A phenylalanine in a loop of the target, surrounded by binder side chains, is the landmark of this site. The target is a KTSC domain-containing protein from Adhaeribacter, possibly just one domain of it, and the binder is a helical minibinder of 91 residues. All structures and binding outcomes here come from calculation, and none is a measurement.

Target sequence: MNRKYLQSSNVSAVRYQPFTGLLEIAFHDGQVYQYFKVPAKLYSDMMHASSHGNFFNYNIRRQFTYRKLG

Starting design: SVRRAFKKLKRLLRRLFGGLFDLDNEEDFLARIAERVAANKAGDADLTPRQKRVLDGFYDIMDRYADVEPTEETTEAFLEAQAEIAEKALQ

Folding the sequences together gives this model.
């Protein structure tokens, strides 16, 4: 499991698959979501943002299709 | 080549999955695979045991390549690894 663990209030860890655009996001409450077709630039911008959770909420959450995992 | 590896994988997936997902859109091909892999992991797909094993194998390949930069060479390797999983399932 190649997750990158974050010091963020909402987001616990992320994993990004650069060949498929799959972004997996784990939250501190144990919920995991998979977002599809996320561009590599957008993922990079999220990782450099001052607040990963805010970036996700404003730029990813409502812009890409997703699936809840478990 | 990337194009040759892509055509091989597309042919194998048509044999294994038939019309279960749209493979005609080359632009979205890998994203469509990722969507099917995700559905399989969530238990939301009505799949044969062979189909499940293939998608589980694809997940492992995706995980292995998570830290690899996409280039023509690494994309070809990624596609060939997936094709090998699919070929083994058809043997």
């Amino acid at each position: 499991m190649n997750r990158k663990y974050l010091q963020s209030s909402n987001v616990s860890a992320v994993r990004y698959q650069p060949f498929t655009g799959l972004l997996e996001i784990a939250f501190h409450d144990g919920q995991v979501y998979q977002y599809f077709k996320v561009p590599a630039k957008l993922y990079s911008d999220m990782m450099h943002a001052s607040s990963h959770g805010n970036f996700f909420n404003y730029n990813i959450r409502r812009q890409f299709t997703y699936r809840k995992l478990g | 080549s990337v194009r040759r590896a892509f055509k091989k994988l597309k042919r194998l997936l048509r044999r294994l999955f038939g019309g279960l997902f749209d493979l005609d859109n080359e632009e979205d091909f890998l994203a469509r695979i990722a969507e099917r892999v995700a559905a399989n992991k969530a238990g939301d797909a009505d799949l044969t045991p062979r189909q499940k094993r293939v998608l589980d194998g694809f997940y492992d390949i995706m995980d292995r390549y998570a830290d690899v930069e996409p280039t023509e060479e690494t994309t070809e390797a990624f596609l060939e690894a997936q094709a090998e999983i699919a070929e083994k399932a058809l043997q």

That phenylalanine is the target's F19. Beside it lie P18 and T20, with R15, Q17, F36, K37 and R67 also at the interface. Every change below is made in the binder, on the best design so far, and judged against that design.

## Design 1

What do D44S, Y59F, Y65L and P70I do to the starting design?

Predicted binding is much weaker, and no reliable bound structure emerges. Serine cannot keep the salt bridge from the binder's loop residue D44 to the target's R67, and phenylalanine lacks the hydroxyl Y59 offers the target's R15. The other changes alter packing against target F19, so the cause is uncertain.

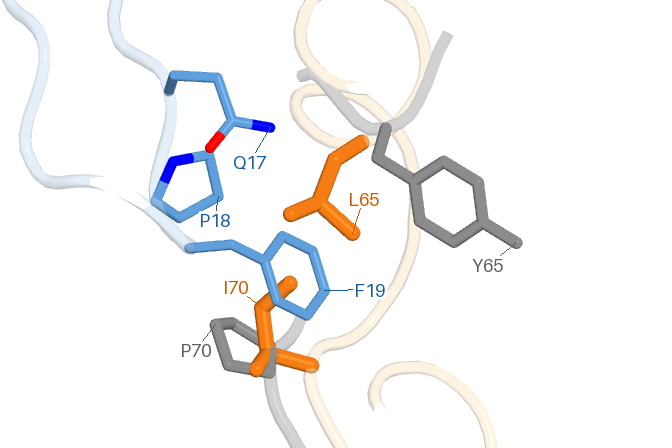
P70I and Y65L, overlaid on the earlier pose near Q17, P18 and F19, with old side chains gray, new ones orange and target residues blue. In every panel, a dashed line is a polar contact in that particular model; the text goes by what most predictions agree on, which may be fewer bonds.

## Design 2

How does the binder fare with A39N, Y59W, M62E and D63E?

The calculation strongly disfavors it. In helix 2, N39 gains a hydrogen bond to the target's R67. In helix 3, E63 keeps the salt bridge to target R15, but W59 only rests against that arginine, without a hydrogen bond, and E62 loses methionine's contact with target T20. The binder's A38 also leaves target F36. These losses may outweigh the gain.

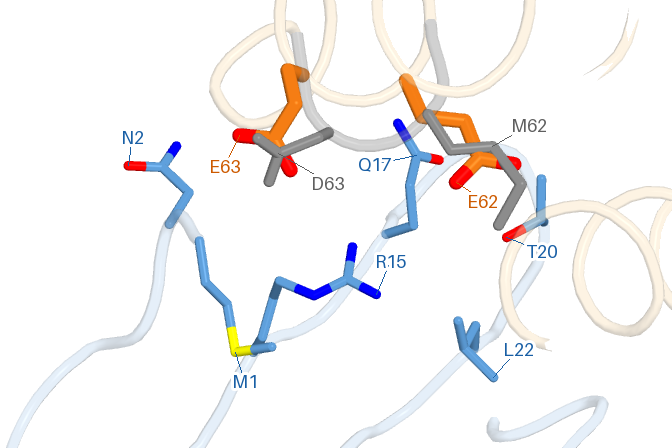
M62E and D63E near the target's R15, Q17 and T20.

## Design 3

Are K41Y, M62N, V68Y and F78L expected to help or hurt?

They are expected to hurt, though less severely than the earlier sets. Y41 finds the target's L69, and Y68 stays against target F19. However, N62 only grazes target Q17 and T20, while L78 in helix 4 keeps F19 but loses T20. The shorter side chains probably cover this loop less well.

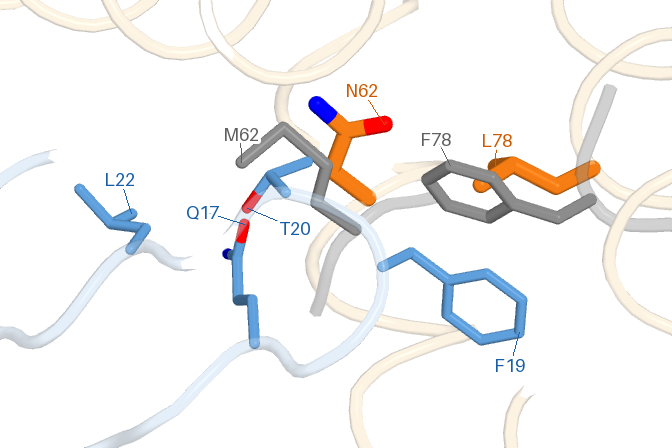
M62N and F78L beside the target's Q17, F19 and T20.

## Design 4

What follows from L30Y, A34V, D63E and P70L?

They are predicted to destabilize the complex greatly, leaving its arrangement uncertain. The binder's L30 and A34, in helix 2, originally lie against the target's T20, and its P70 against target P18 and F19. Larger side chains may crowd that loop, though no single change is isolated.

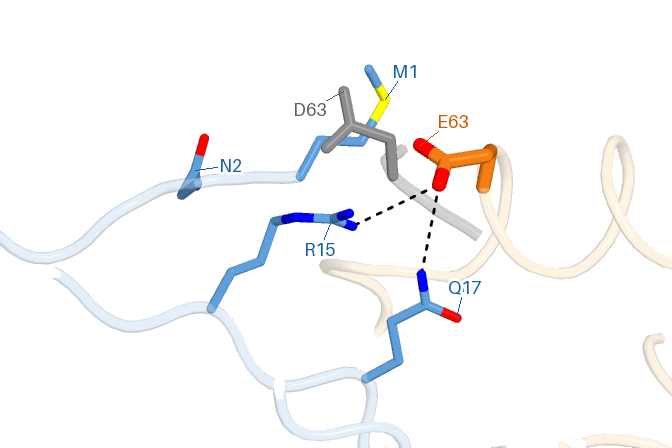
D63E near the target's N2, R15 and Q17.

## Design 5

Where do L30S, A31I, K41E and Y59D leave the binder?

Its predicted binding is far weaker, with no dependable placement on the target. Serine gives up much of the nonpolar surface L30 sets against target F19 and T20, and isoleucine adds bulk where A31 meets target K37. Aspartate could in principle pair with target R15, but reaches much less far than Y59.

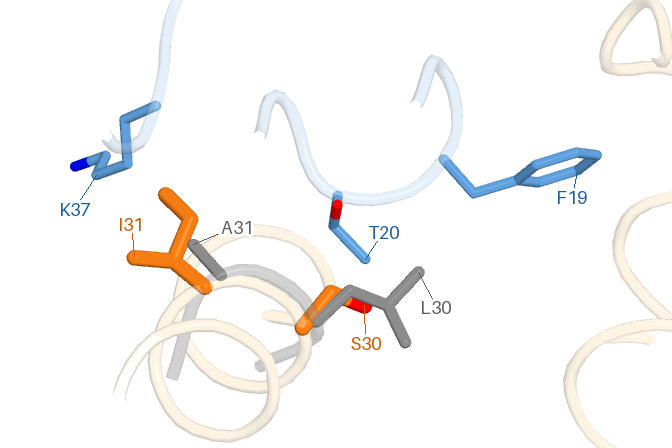
A31I and L30S, overlaid on the earlier pose beside the target's F19, T20 and K37.

## Design 6

How does the calculation judge L30K, E35S, K41Q and Y65E?

It strongly disfavors them and settles on no clear complex. The binder's L30 and Y65 both touch target F19, and charged replacements plausibly suit that ring poorly. Serine also shortens the side chain that E35 lays against target F36.

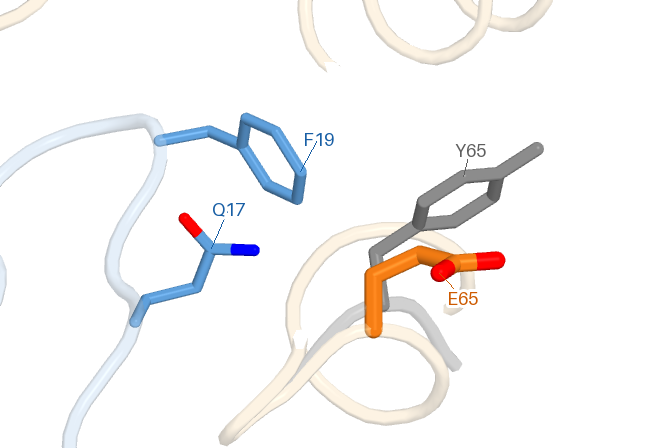
Y65E beside the target's Q17 and F19.

## Design 7

What is the effect of A38Y, M62I, P70V and T74R?

The set is predicted to be very harmful. Y38, in helix 2, lies against the target's L22 and Q34, whereas alanine met F36. I62 keeps the backbone hydrogen bond to target Q17 but loses T20, and V70 and R74 both still touch target F19. The altered packing at binder positions 38 and 62 may be responsible.

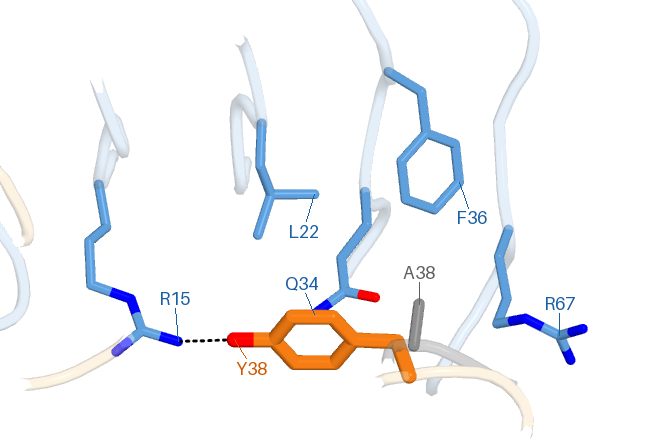
A38Y among the target's L22, Q34, F36 and R67.

## Design 8

What happens with L30F, K41G, A42R and D67W?

Predicted binding is much weaker, and the binder has no trustworthy position. R42 would put a positive charge near the target's R67, G41 may loosen helix 2, and F30 may fit target F19 and T20 less well than leucine. W67 adds bulk to a binder loop that only brushes target N2.

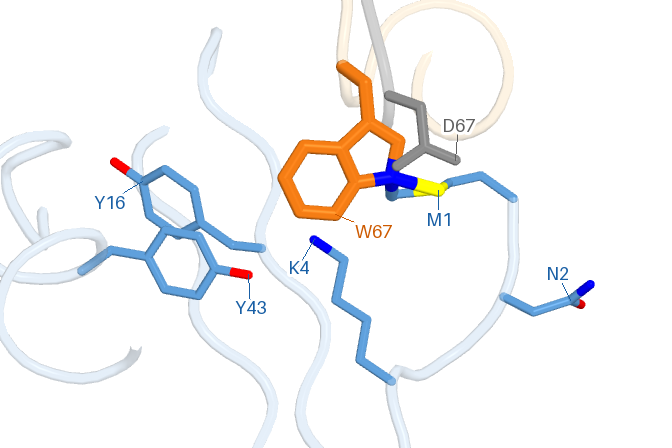
D67W near the target's M1, N2 and Y16.

## Design 9

Do D28S, L30M, A34I and V68Q stabilize or destabilize the complex?

They are predicted to destabilize it severely, with no convincing bound arrangement. Serine removes the charge that pairs D28 with the target's K37. The rest reshape the binder's surface around target F19 and T20, where branched I34 may need more room than alanine.

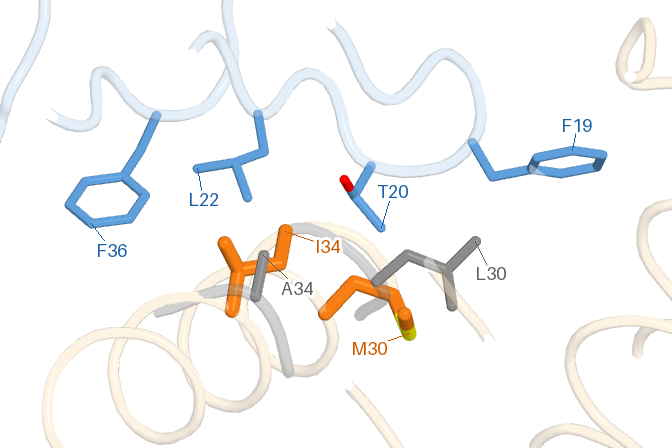
A34I and L30M near the target's F19, T20 and L22.

## Design 10

What comes of L23I, E27A, A38S and Y65G?

Predicted binding is stronger, and all four changes are carried forward. S38 keeps alanine's contact with the target's F36 and adds hydrogen bonds to target Q34 and R67. A small hydroxyl group seems to suit this partly polar spot, though its contribution is not isolated.

Binder positions 23 and 27 have no lasting target contact before or after. G65 gives up most of tyrosine's contact with target F19, so that ring is evidently dispensable here. The binder's D67 also gains a hydrogen bond to target N2.

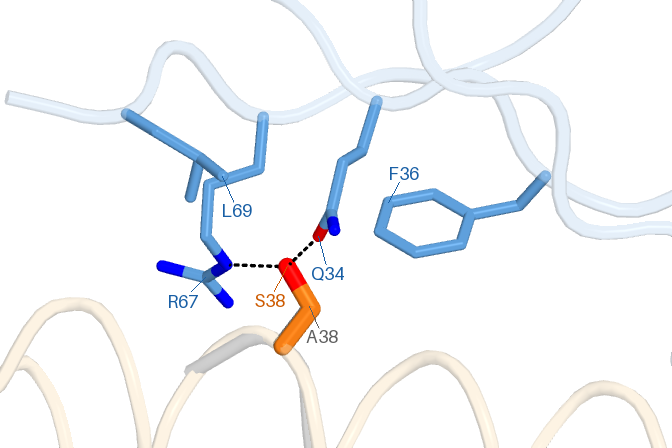
A38S beside the target's Q34, F36 and R67.

## Design 11

Building on design 10, what do A34R, E35V, D44Y and M62S do?

They are expected to hurt badly, and no credible complex is found. Arginine is a large substitute for the alanine against target T20, and valine alters the contact with target F36. Y44 cannot form the salt bridge to target R67, and S62 is probably too short to cover target Q17 and T20.

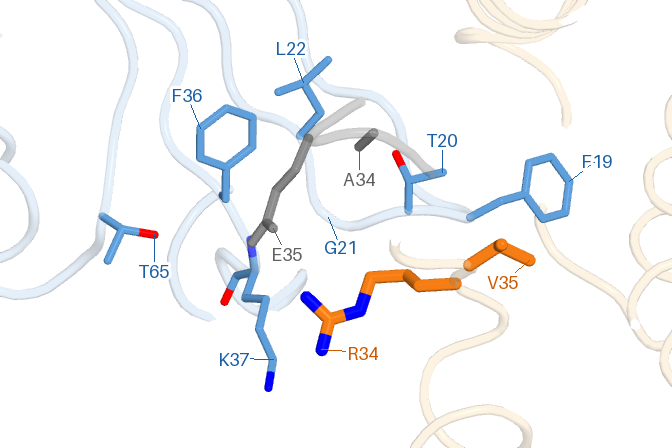
A34R and E35V, overlaid on the earlier pose near the target's T20, L22 and F36.

## Design 12

How do A42G, D44P, D63T and A66Y affect the design?

Together they are predicted to be very harmful. Y66 settles against the target's M1, R15, Y16 and Q17, which alanine at most skimmed. But P44 loses the salt bridge to target R67, and T63 loses the one to target R15. The added packing apparently cannot make up for these charge pairs.

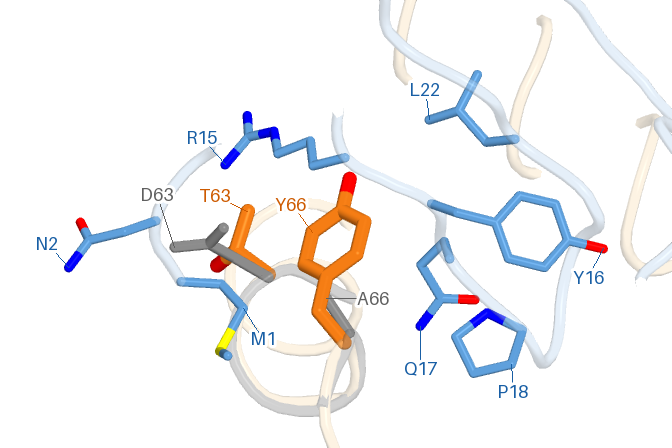
A66Y and D63T near the target's M1, R15, Y16 and Q17.

## Design 13

Is a binder with E26P, Y59N, M62K and T75L favored or disfavored?

It is heavily disfavored by the calculation. K62 keeps the backbone hydrogen bond to target Q17, but loses methionine's packing and brings a positive charge near target R15, which probably repels it. N59 loses even the light touch tyrosine has on R15 in design 10. P26 stays clear of the target. L75 remains on target F19, but the binder's V68 and T74 slip off it.

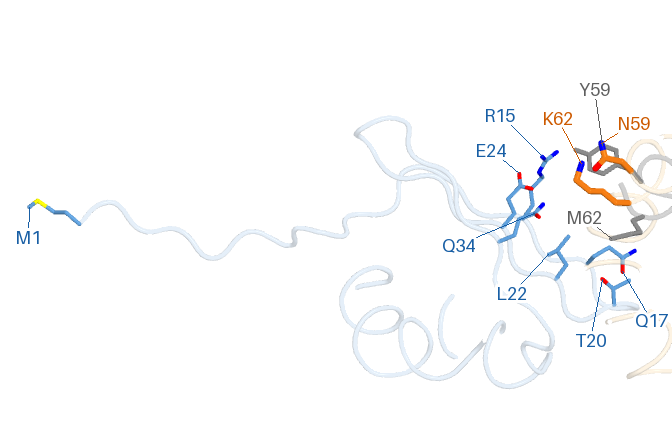
M62K and Y59N near the target's R15, Q17 and T20.

## Design 14

What results from Y59L, D63A, V68I and F78Y?

Predicted binding is far weaker, and the binder's placement is unresolved. Neither L59 nor A63 can offer the target's R15 a polar side chain. I68 and Y78 also enlarge residues that lie against target F19, where space may be tight.

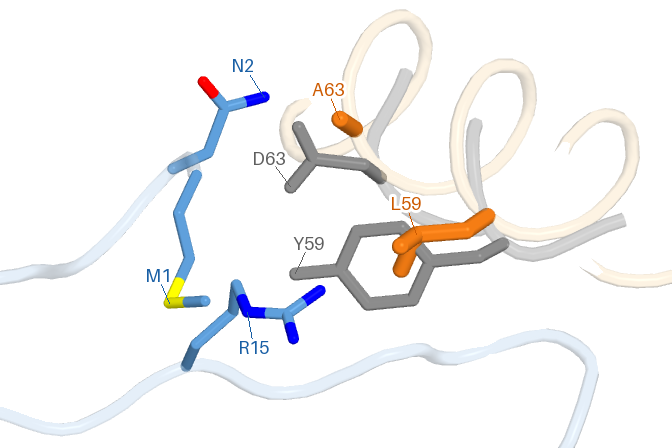
D63A and Y59L, overlaid on the earlier pose by the target's M1, N2 and R15.

## Design 15

How does the complex respond to S38N, A66K, P70A and F78Y?

It is predicted to be greatly destabilized, with no reliable structure. Asparagine can form hydrogen bonds but may not fit where serine meets target Q34, F36 and R67. K66 would add positive charge near target R15, while A70 and Y78 alter the packing around target F19.

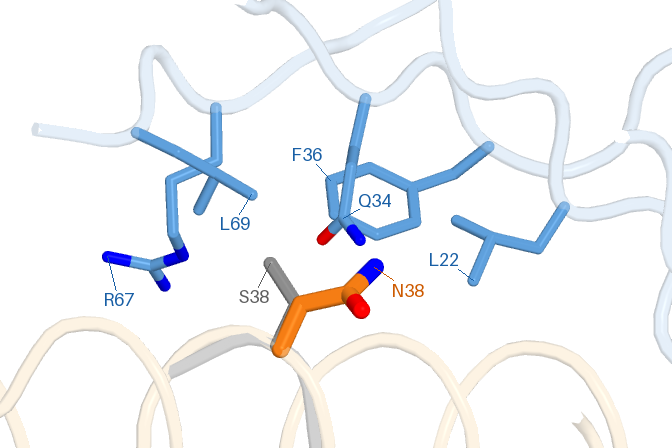
S38N, overlaid on the earlier pose among the target's Q34, F36 and R67.

## Design 16

What do L20G, R36M, F58I and Q82L bring?

They are predicted to be helpful, and all are kept. The binder's R36, in helix 2, sits near the target's R67, and neutral methionine removes that likely repulsion. The binder's Y59 regains its hydrogen bond to target R15, while its D67 loses the one to target N2. None of the new side chains touches the target steadily, so the contacts leave the roles of G20, I58 and L82 unexplained, and R36M cannot be credited alone.

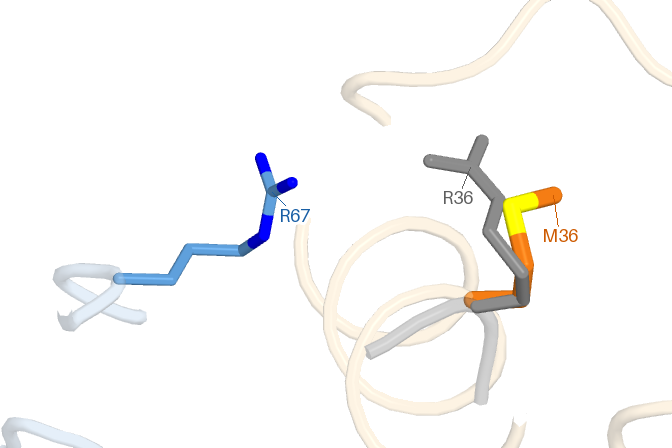
R36M near the target's R67.

## What the target wants

Design 16 is the best overall. It combines its own changes with L23I, E27A, A38S and Y65G, and has a confidently modelled interface and much stronger predicted binding than the start.

Final design: SVRRAFKKLKRLLRRLFGGGFDIDNEADFLARIAEMVSANKAGDADLTPRQKRVLDGIYDIMDRGADVEPTEETTEAFLEALAEIAEKALQ

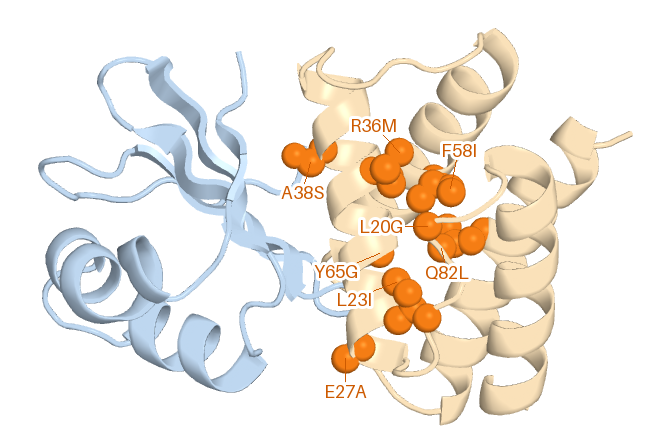
The whole final complex, with the target pale blue, the binder pale orange and side chains that differ from the start as orange spheres.

Because changes always come in groups, the preferences of single positions are inferences. Around the target's P18, F19 and T20, the predictions favor close, mostly nonpolar packing from the binder's L30, A34, M62, V68, P70, T74, T75 and F78. Every design that replaces L30, A34, M62 or P70 fares worse, even with a similar side chain.

For the target's positive residues, the predictions favor acidic partners: binder D28 for K37, D44 for R67 and D63 for R15, with Y59 adding a hydrogen bond to R15. At binder position 38 they favor a small serine, which in the final design lies against target F36 and hydrogen bonds to target Q34. They disfavor extra bulk at binder positions 34 and 38, positive charge near the target's arginines, and trading salt bridges for packing elsewhere.